Changes to a nanobody modelled against a Eubacteriales DUF2493 protein

The nanobody covered a surface of the DUF2493 domain-containing protein from Eubacteriales where a strand and its following loop lie beside a helix, placing exposed backbone and leucines near charged side chains. All structures and binding effects described here were computed, and none was measured in a laboratory.

Target sequence: MRVAVIGSRDICGLTPDFIIPYLPKNTTQLISGGAKGVDFLAQKVAEARSLPLLCLRPNYNRYGRRAPILRNYEICRHAELVLAFWNMNSPGTRSAILYCIRHGIPVRVIPVEK

Starting nanobody: QVQLQESGGGLVQAGGSLRLSCKASGILSSIDLVTWYRQAPGKERELVALIYKTGVEGTVDSVKGRFTISRDNVQNTVYLEMNNLKPEDTAVYYCNAKNFATGAEYWGQGTQVTVSS

Computed backbone of the complex, before any changes:
């Protein structure tokens, strides 16, 4: 199962150990945005589970400031399950959650502290 | 209907570079996702890199910074530029194309990459 891990950048106290229990046992690939915050935790989770990690990068040259949002849509489209660790405020994570809902992509929303 | 043909494989020494091509017989702009996979002897096929029609691209961590994927809609070709090659990159490399609207999926026959120490 291809599983995406997305979430807010400034999540206090979130650890790989918090994320790992949400991963299905049949997970075969992790997907993330590739740089900071939750994406760094995705690296540690991939290492702990010996999973390949696919990192999708935004296309700033084509999309400018919209690039991270549009990249998040491709993350969701590639995934069979999206785990969204959301502080209830982050607009980038909110738009990805809404995209999943609109397109019938399985998403699990995990509220977390700022 | 799309047919895919890989080329550009071969024998190269560690640290060397290769450029793989995946040429589509149909219009590449109708393809939503092109993915490069590789399969080493005795191992399962693994994803290496992908590129969406939107220009979003991704690589797996094991090739990050060494491999670059790009597409040329005029030439109907997707390229995988492989730099700083290592013996563990030795595999048959396959390209895969998907059309999201139709659900159609196409595979190439593969090209061998061999990296000697």
């Amino acid at each position: 199962m291809r599983v995406a891990v997305i979430g807010s950048r400034d999540i206090c106290g979130l650890t790989p150990d918090f994320i790992i229990p949400y991963l299905p046992k049949n997970t075969t690939q992790l997907i993330s945005g590739g740089a900071k915050g939750v994406d760094f935790l995705a690296q540690k989770v991939a290492e702990a589970r010996s999973l390949p990690l696919l990192c999708l990068r935004p296309n700033y040259n084509r999309y400018g400031r919209r690039a991270p949002i549009l990249r998040n849509y491709e993350i969701c489209r590639h995934a069979e399950l999206v785990l969204a660790f959301w502080n209830m405020n982050s607009p980038g994570t909110r738009s990805a959650i809404l995209y999943c809902i609109r397109h019938g992509i399985p998403v699990r929303v995990i509220p977390v502290e700022k | 209907q799309v047919q895919l043909q890989e080329s550009g494989g071969g024998l190269v020494q560690a640290g060397g570079s290769l450029r793989l091509s995946c040429k589509a017989s149909g219009i590449l702009s109708s393809i939503d996702l092109v993915t490069w996979y590789r399969q080493a002897p005795g191992k399962e096929r693994e994803l290496v890199a992908l590129i969406y029609k939107t220009g979003v691209e991704g690589t797996v961590d094991s090739v990050k910074g060494r491999f670059t994927i790009s597409r040329d809609n005029v030439q109907n070709t997707v390229y995988l530029e492989m730099n700083n090659l290592k013996p563990e990159d030795t595999a048959v490399y396959y390209c895969n194309a998907k059309n999201f609207a139709t659900g159609a999926e196409y595979w190439g026959q593969g090209t061998q990459v061999t990296v000697s120490s």

Both chains are numbered sequentially, without antibody conventions, and every change refers to the binder. At the start, CDR2 residues E57 and T59 and framework D61 formed backbone hydrogen bonds along target L53 to R57. Binder L50, Y52 and V56 lay against target L56, and F100 in CDR3 rested on target R77. Each mutant was built from and compared with the reference, the best design up to that point.

Mutant 1. E57S ranked worse, and the starting design remained the reference. This CDR2 glutamate had met target R57 through both a backbone hydrogen bond and a salt bridge. Serine kept the backbone bond but, being short and neutral, could not pair with the charge. Hydrogen bonds from binder G55 to target N59 and from binder T59 to target R57 also disappeared, suggesting that the surrounding segment had loosened.

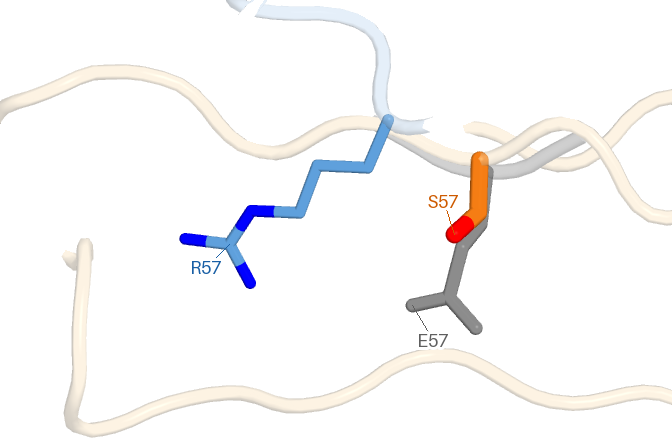
E57S beside target R57, with the old side chain in gray, the new one in orange and target residues in blue. Only one of the repeated predictions is pictured each time, with dashes for its possible hydrogen bonds; a bond that most other predictions lack is treated as absent in the text.

Mutant 2. L50N+G55P+V56P+T59S underperformed badly in silico and was dropped. No reliable binding mode emerged. In the reference, binder L50 had contacted target L54 and L56, while binder V56 touched target L56, R71 and E74. Asparagine made a hydrophobic position polar, and consecutive prolines would restrict the CDR2 backbone and remove its amide hydrogens. Either could have been responsible.

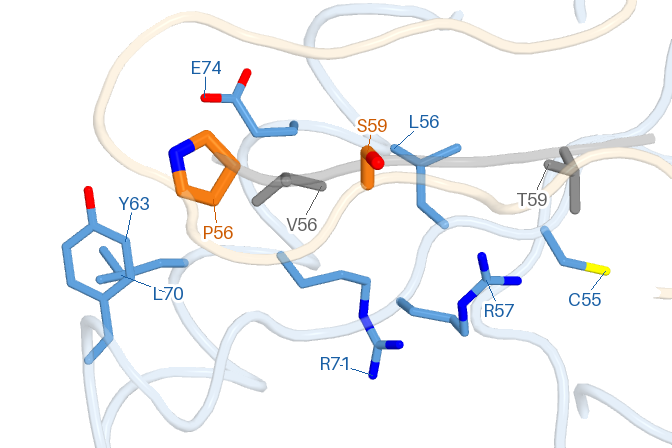
V56P and T59S, laid onto the reference pose, near target C55, L56, R57, R71 and E74.

Mutant 3. Y52F+G55L+V56A+E57R was predicted to be strongly deleterious, leaving the reference unchanged and the mutant's placement uncertain. Binder Y52 had hydrogen-bonded to target H78 and the backbone of target E74, which a phenylalanine side chain cannot do. The other CDR2 changes replaced a flexible glycine, shortened a contacting valine and set a positive charge opposite target R57. Their effects could not be separated.

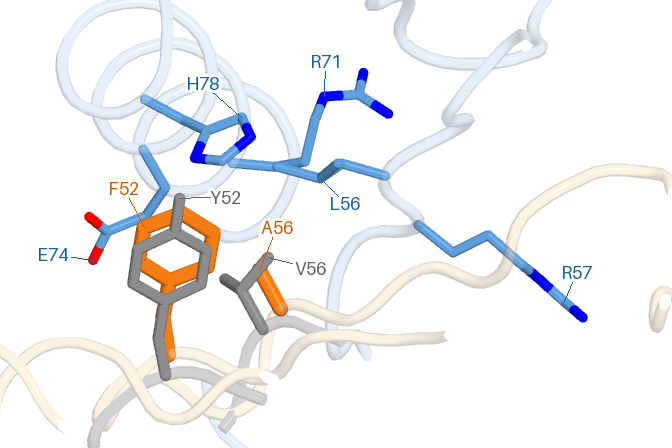
Y52F and V56A with target L56, R57, R71, E74 and H78.

Mutant 4. With L50F+Y52F+G58P+F100R, predicted affinity was far lower, and the set was discarded. The model found no dependable pose. Binder G58 had only grazed target L54, C55 and L56, but it lay between backbone-bonded residues, where proline might distort the pairing. The arginine replacing binder F100 could have repelled target R77, and a ring at binder position 50 might have crowded the target leucines.

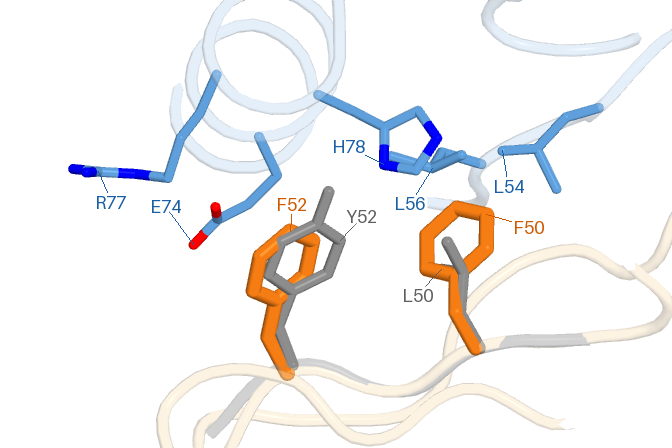
L50F and Y52F, laid onto the reference pose, with target L54, L56, E74, R77 and H78.

Mutant 5. L33A+Y52F+T54S+F100L ranked better and became the reference. Binder F52 gave up the tyrosine's hydrogen bonds but lay against target L56, E74 and H78, suggesting that the hydroxyl was dispensable. Binder S54 kept a hydrogen bond to target E74 and made backbone bonds to target R62 and Y63. Binder L100 still touched target R77, while CDR1 position 33 had no lasting contact before or after. Elsewhere, binder D32 gained a salt bridge to target R77, binder E57 lost its own, and binder K98 and R71 approached like charges on target R2 and R62, respectively. No single change could be credited.

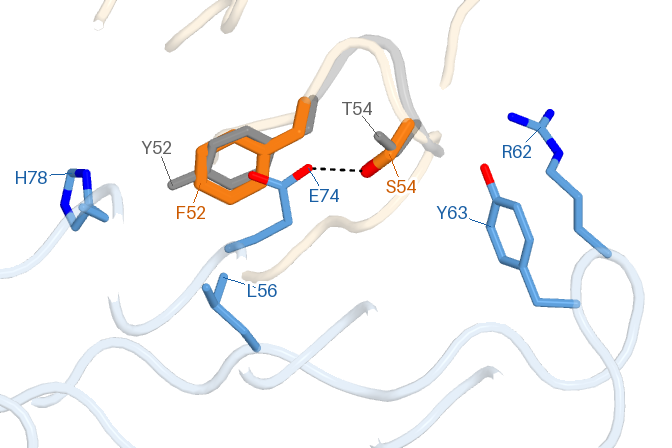
T54S and Y52F with target L56, R62, Y63, E74 and H78.

Mutant 6. G58R made the modelled interface deteriorate sharply and was not kept. This CDR2 glycine had scarcely contacted target L54 to L56, yet replacing it alone left the nanobody without a credible pose. The likely explanation was that a side chain had little room against the target strand, or that the binder backbone needed glycine's flexibility.

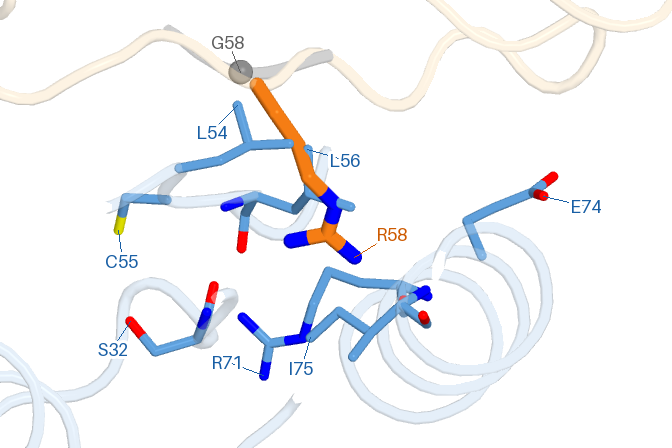
G58R, laid onto the reference pose, among target residues including L54, C55, L56, R71 and I75.

Mutant 7. S30I+V56S+K98R outperformed the reference by a wide margin in silico and replaced it. Binder V56 had touched target R71 and E74; the smaller serine touched only R71. Binder F52 now reached target I75, and framework L47 settled against target Q29 and P52, so the nanobody may have seated differently. The salt bridge from binder D32 was lost, as were the backbone bonds from binder S54 to target R62 and Y63. CDR1 position 30 made no persistent contact, and CDR3 position 98 stayed positive near target R2. The source of the gain remained unresolved.

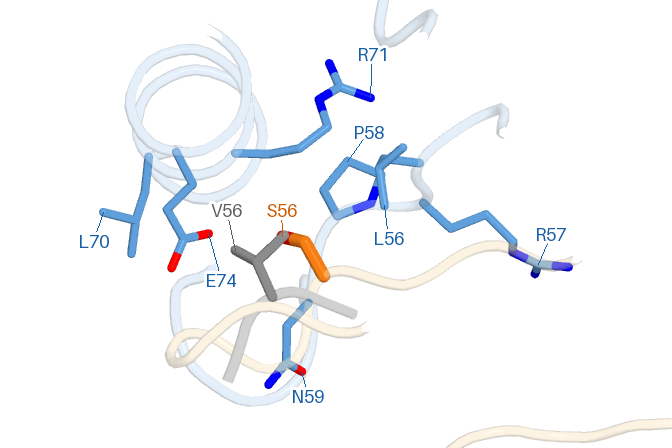
V56S with target L56 to N59, L70, R71 and E74.

Mutant 8. Predicted affinity was much lower for L50I+S56G+L100H, so mutant 7 stayed the reference. Binder L50 had contacted target L54, L56 and H78, binder S56 target R71, and binder L100 target R77 and H78. The changes moved a side-chain branch, removed a side chain and added polarity at these respective sites. With no well-defined complex to inspect, none could be singled out.

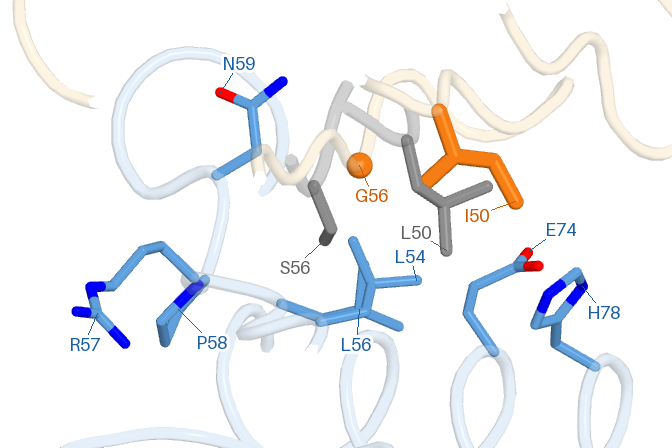
L50I and S56G with target L54, L56 to N59, E74 and H78.

Mutant 9. T35I ranked far worse and was set aside. This CDR1 threonine had made no consistent target contact, yet the mutant could not be placed reliably. The contacts did not explain the result. A larger, nonpolar side chain may have disturbed neighbouring binder residues or the approach to target H78.

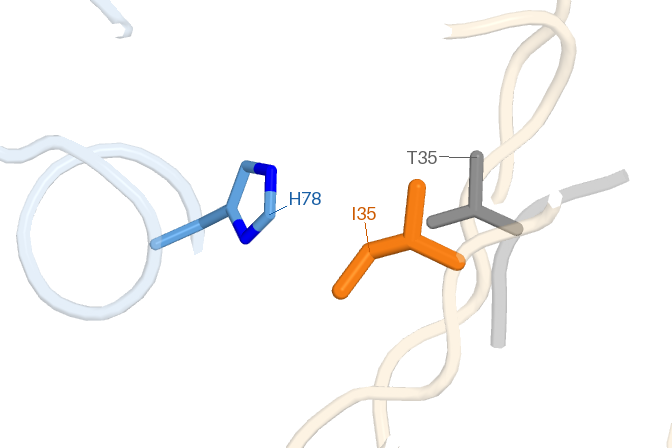
T35I with target H78.

Mutant 10. The modelled interface deteriorated greatly with I31L+S54T+S56T, which was not carried forward. Binder S54 had made backbone bonds to target N59 and E74. Threonine lost these, although it kept a side-chain bond to E74 and contact with target Y63. Binder T56 merely brushed target R71 and its neighbours. Backbone bonds from binder K53 to target E74 and binder E57 to target R57 also broke, while CDR1 position 31 stayed off the interface. The added methyl groups may have displaced CDR2.

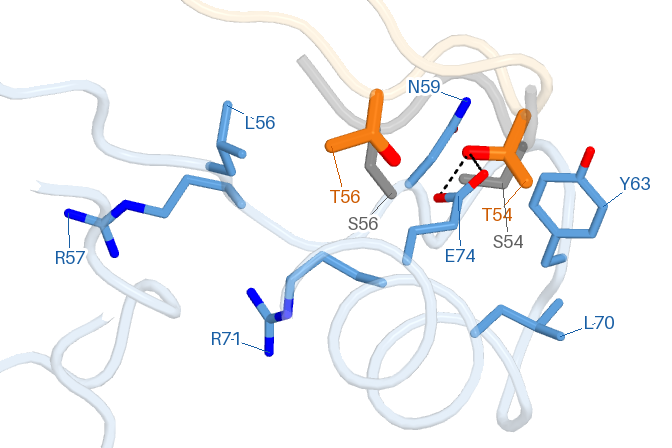
S54T and S56T with target L56, R57, N59, Y63, L70, R71 and E74.

Mutant 11. L100F was predicted to be beneficial and gave the new reference. Leucine at this CDR3 position had touched target R77 and H78; phenylalanine kept both and extended to target E74. Its broad ring probably covered the helix more fully. Because this change restored the starting residue, it also suggested that mutant 5 had gained through its other changes.

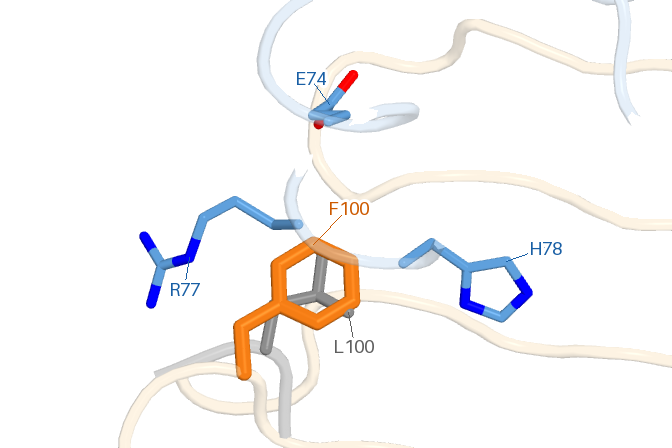
L100F with target E74, R77 and H78.

Mutant 12. E57Q+G58K+F100A underperformed heavily in silico and was rejected, having yielded no trustworthy pose. Binder E57 had been contributing a backbone bond to target R57, which glutamine could in principle retain. More plausible causes were the long lysine replacing binder G58, echoing mutant 6, and the removal of the ring that covered target E74, R77 and H78.

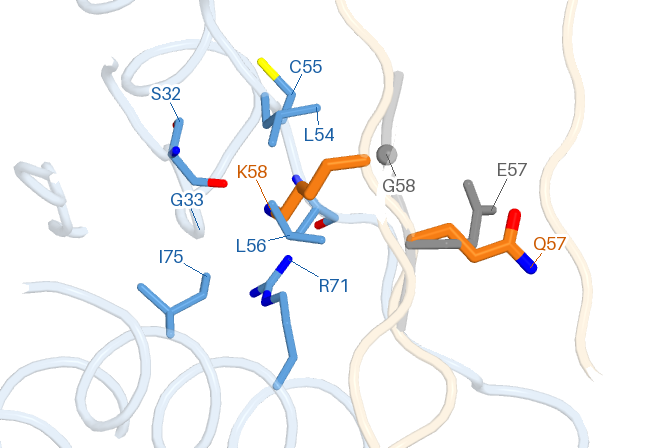
G58K and E57Q, laid onto the reference pose, near target residues including L54, C55, L56 and R71.

Mutant 13. E57Y+G58D+R98K ranked much worse, and mutant 11 remained the reference. Its position on the target was unresolved. Binder R98 had hydrogen-bonded to target H78, a contact lysine might not reproduce, and tyrosine added bulk at the backbone link to target R57. Aspartate at binder position 58 had now joined the basic residues in poorly ranked mutants, hinting at a constraint of space or backbone shape more than charge.

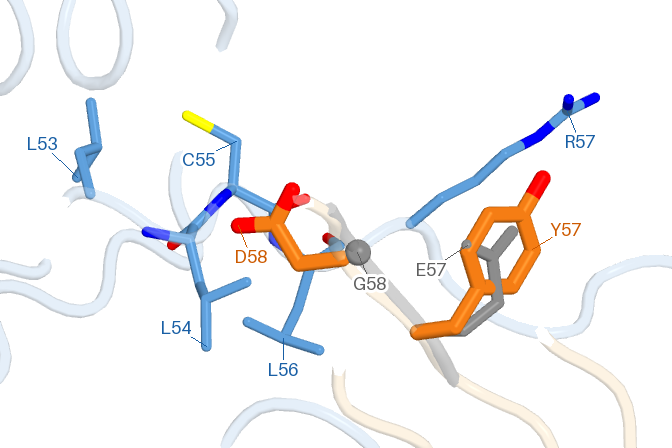
G58D and E57Y, laid onto the reference pose, with target L53 to R57.

Mutant 14. For G58F+T59S+F100L, predicted affinity was again far lower, with no convincing pose, and the reference stood. Binder T59 had by now been only lightly touching target L53 and L54, and leucine at binder position 100 had supported a defined complex earlier. Suspicion therefore fell mainly on the ring replacing binder G58 beside the target strand.

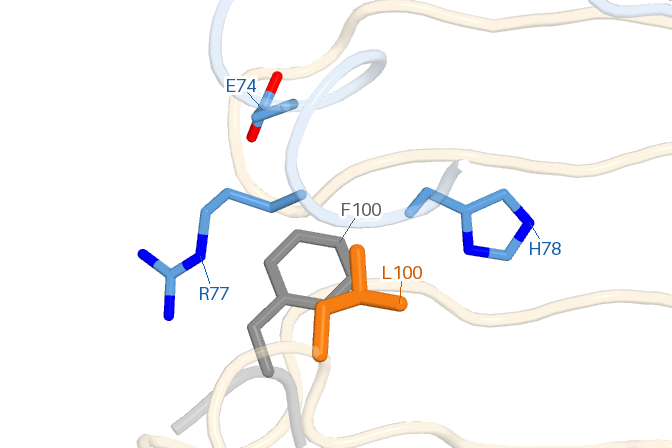
F100L, laid onto the reference pose, with target E74, R77 and H78.

Mutant 15. T35F+G55Y+S56R+R98K was predicted to be highly deleterious and was abandoned. No binding mode was well supported. Binder T35 had sat just within reach of target H78, and binder G55 skirted target R57 and N59, so aromatic rings may have crowded both sites. Arginine at binder position 56 would face the like charge of target R71, and the bond from binder R98 to target H78 was again at risk.

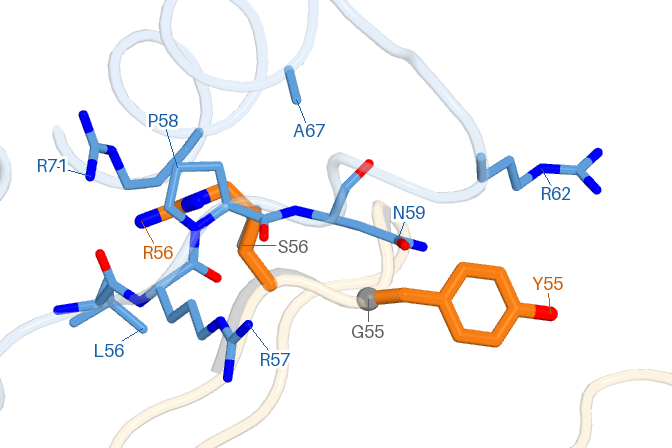
S56R and G55Y, laid onto the reference pose, near target residues including R57, N59, R62 and R71.

Mutant 16. T35Y+F52L+S56A ranked far below the reference and was not retained. Binder F52 had spanned target L56, E74, I75 and H78, an area leucine would probably cover less well. Alanine removed the hydroxyl beside target R71, and tyrosine again enlarged binder position 35 near target H78. The pose was too uncertain to distinguish these explanations.

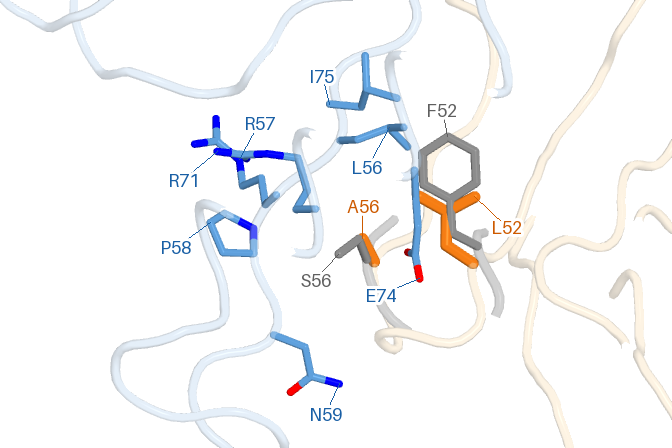
F52L and S56A with target L56 to N59, R71, E74 and I75.

Mutant 11 was the best design overall. It carried S30I+L33A+Y52F+T54S+V56S+K98R, ranked far better than the start and had a confidently predicted interface.

Final nanobody: QVQLQESGGGLVQAGGSLRLSCKASGILSIIDAVTWYRQAPGKERELVALIFKSGSEGTVDSVKGRFTISRDNVQNTVYLEMNNLKPEDTAVYYCNARNFATGAEYWGQGTQVTVSS

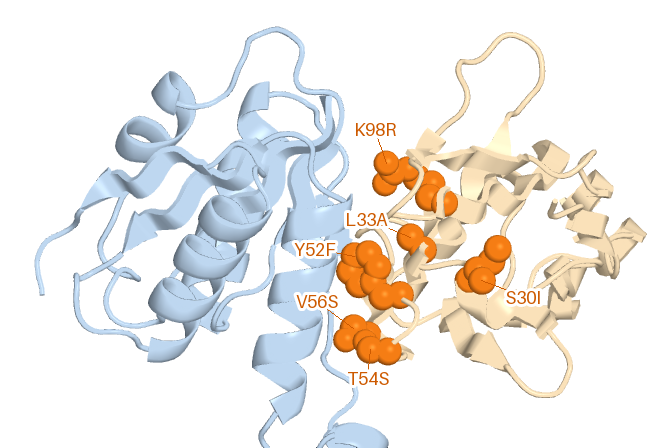
The final complex, with the target in pale blue, the binder in pale orange and side chains differing from the start as orange spheres.

The predictions favored hydrophobic cover across this target's strand and helix. Binder L47, L50 and V60 gathered around target L54, F52 bridged target L56 and the helix at E74, I75 and H78, and F100 covered target E74, R77 and H78. Phenylalanine over leucine at position 100 was the only gain traced to a single change.

Around this patch, the models favored a compact CDR2 with serines at 54 and 56, though neither was tested alone. Binder S54 hydrogen-bonded to target N59 and E74, while binder K53 and E57 made backbone bonds to target E74 and R57, respectively. Binder R98 bonded to target H78 despite the nearby charge of target R2.

The predictions argued most clearly against replacing binder G58 or enlarging binder T35, although both made little contact, and more mildly against serine in place of binder E57. Prolines or added bulk at binder positions 55 and 56, and positive charges facing target R57, R71 or R77, were also disfavored, but only within combined changes.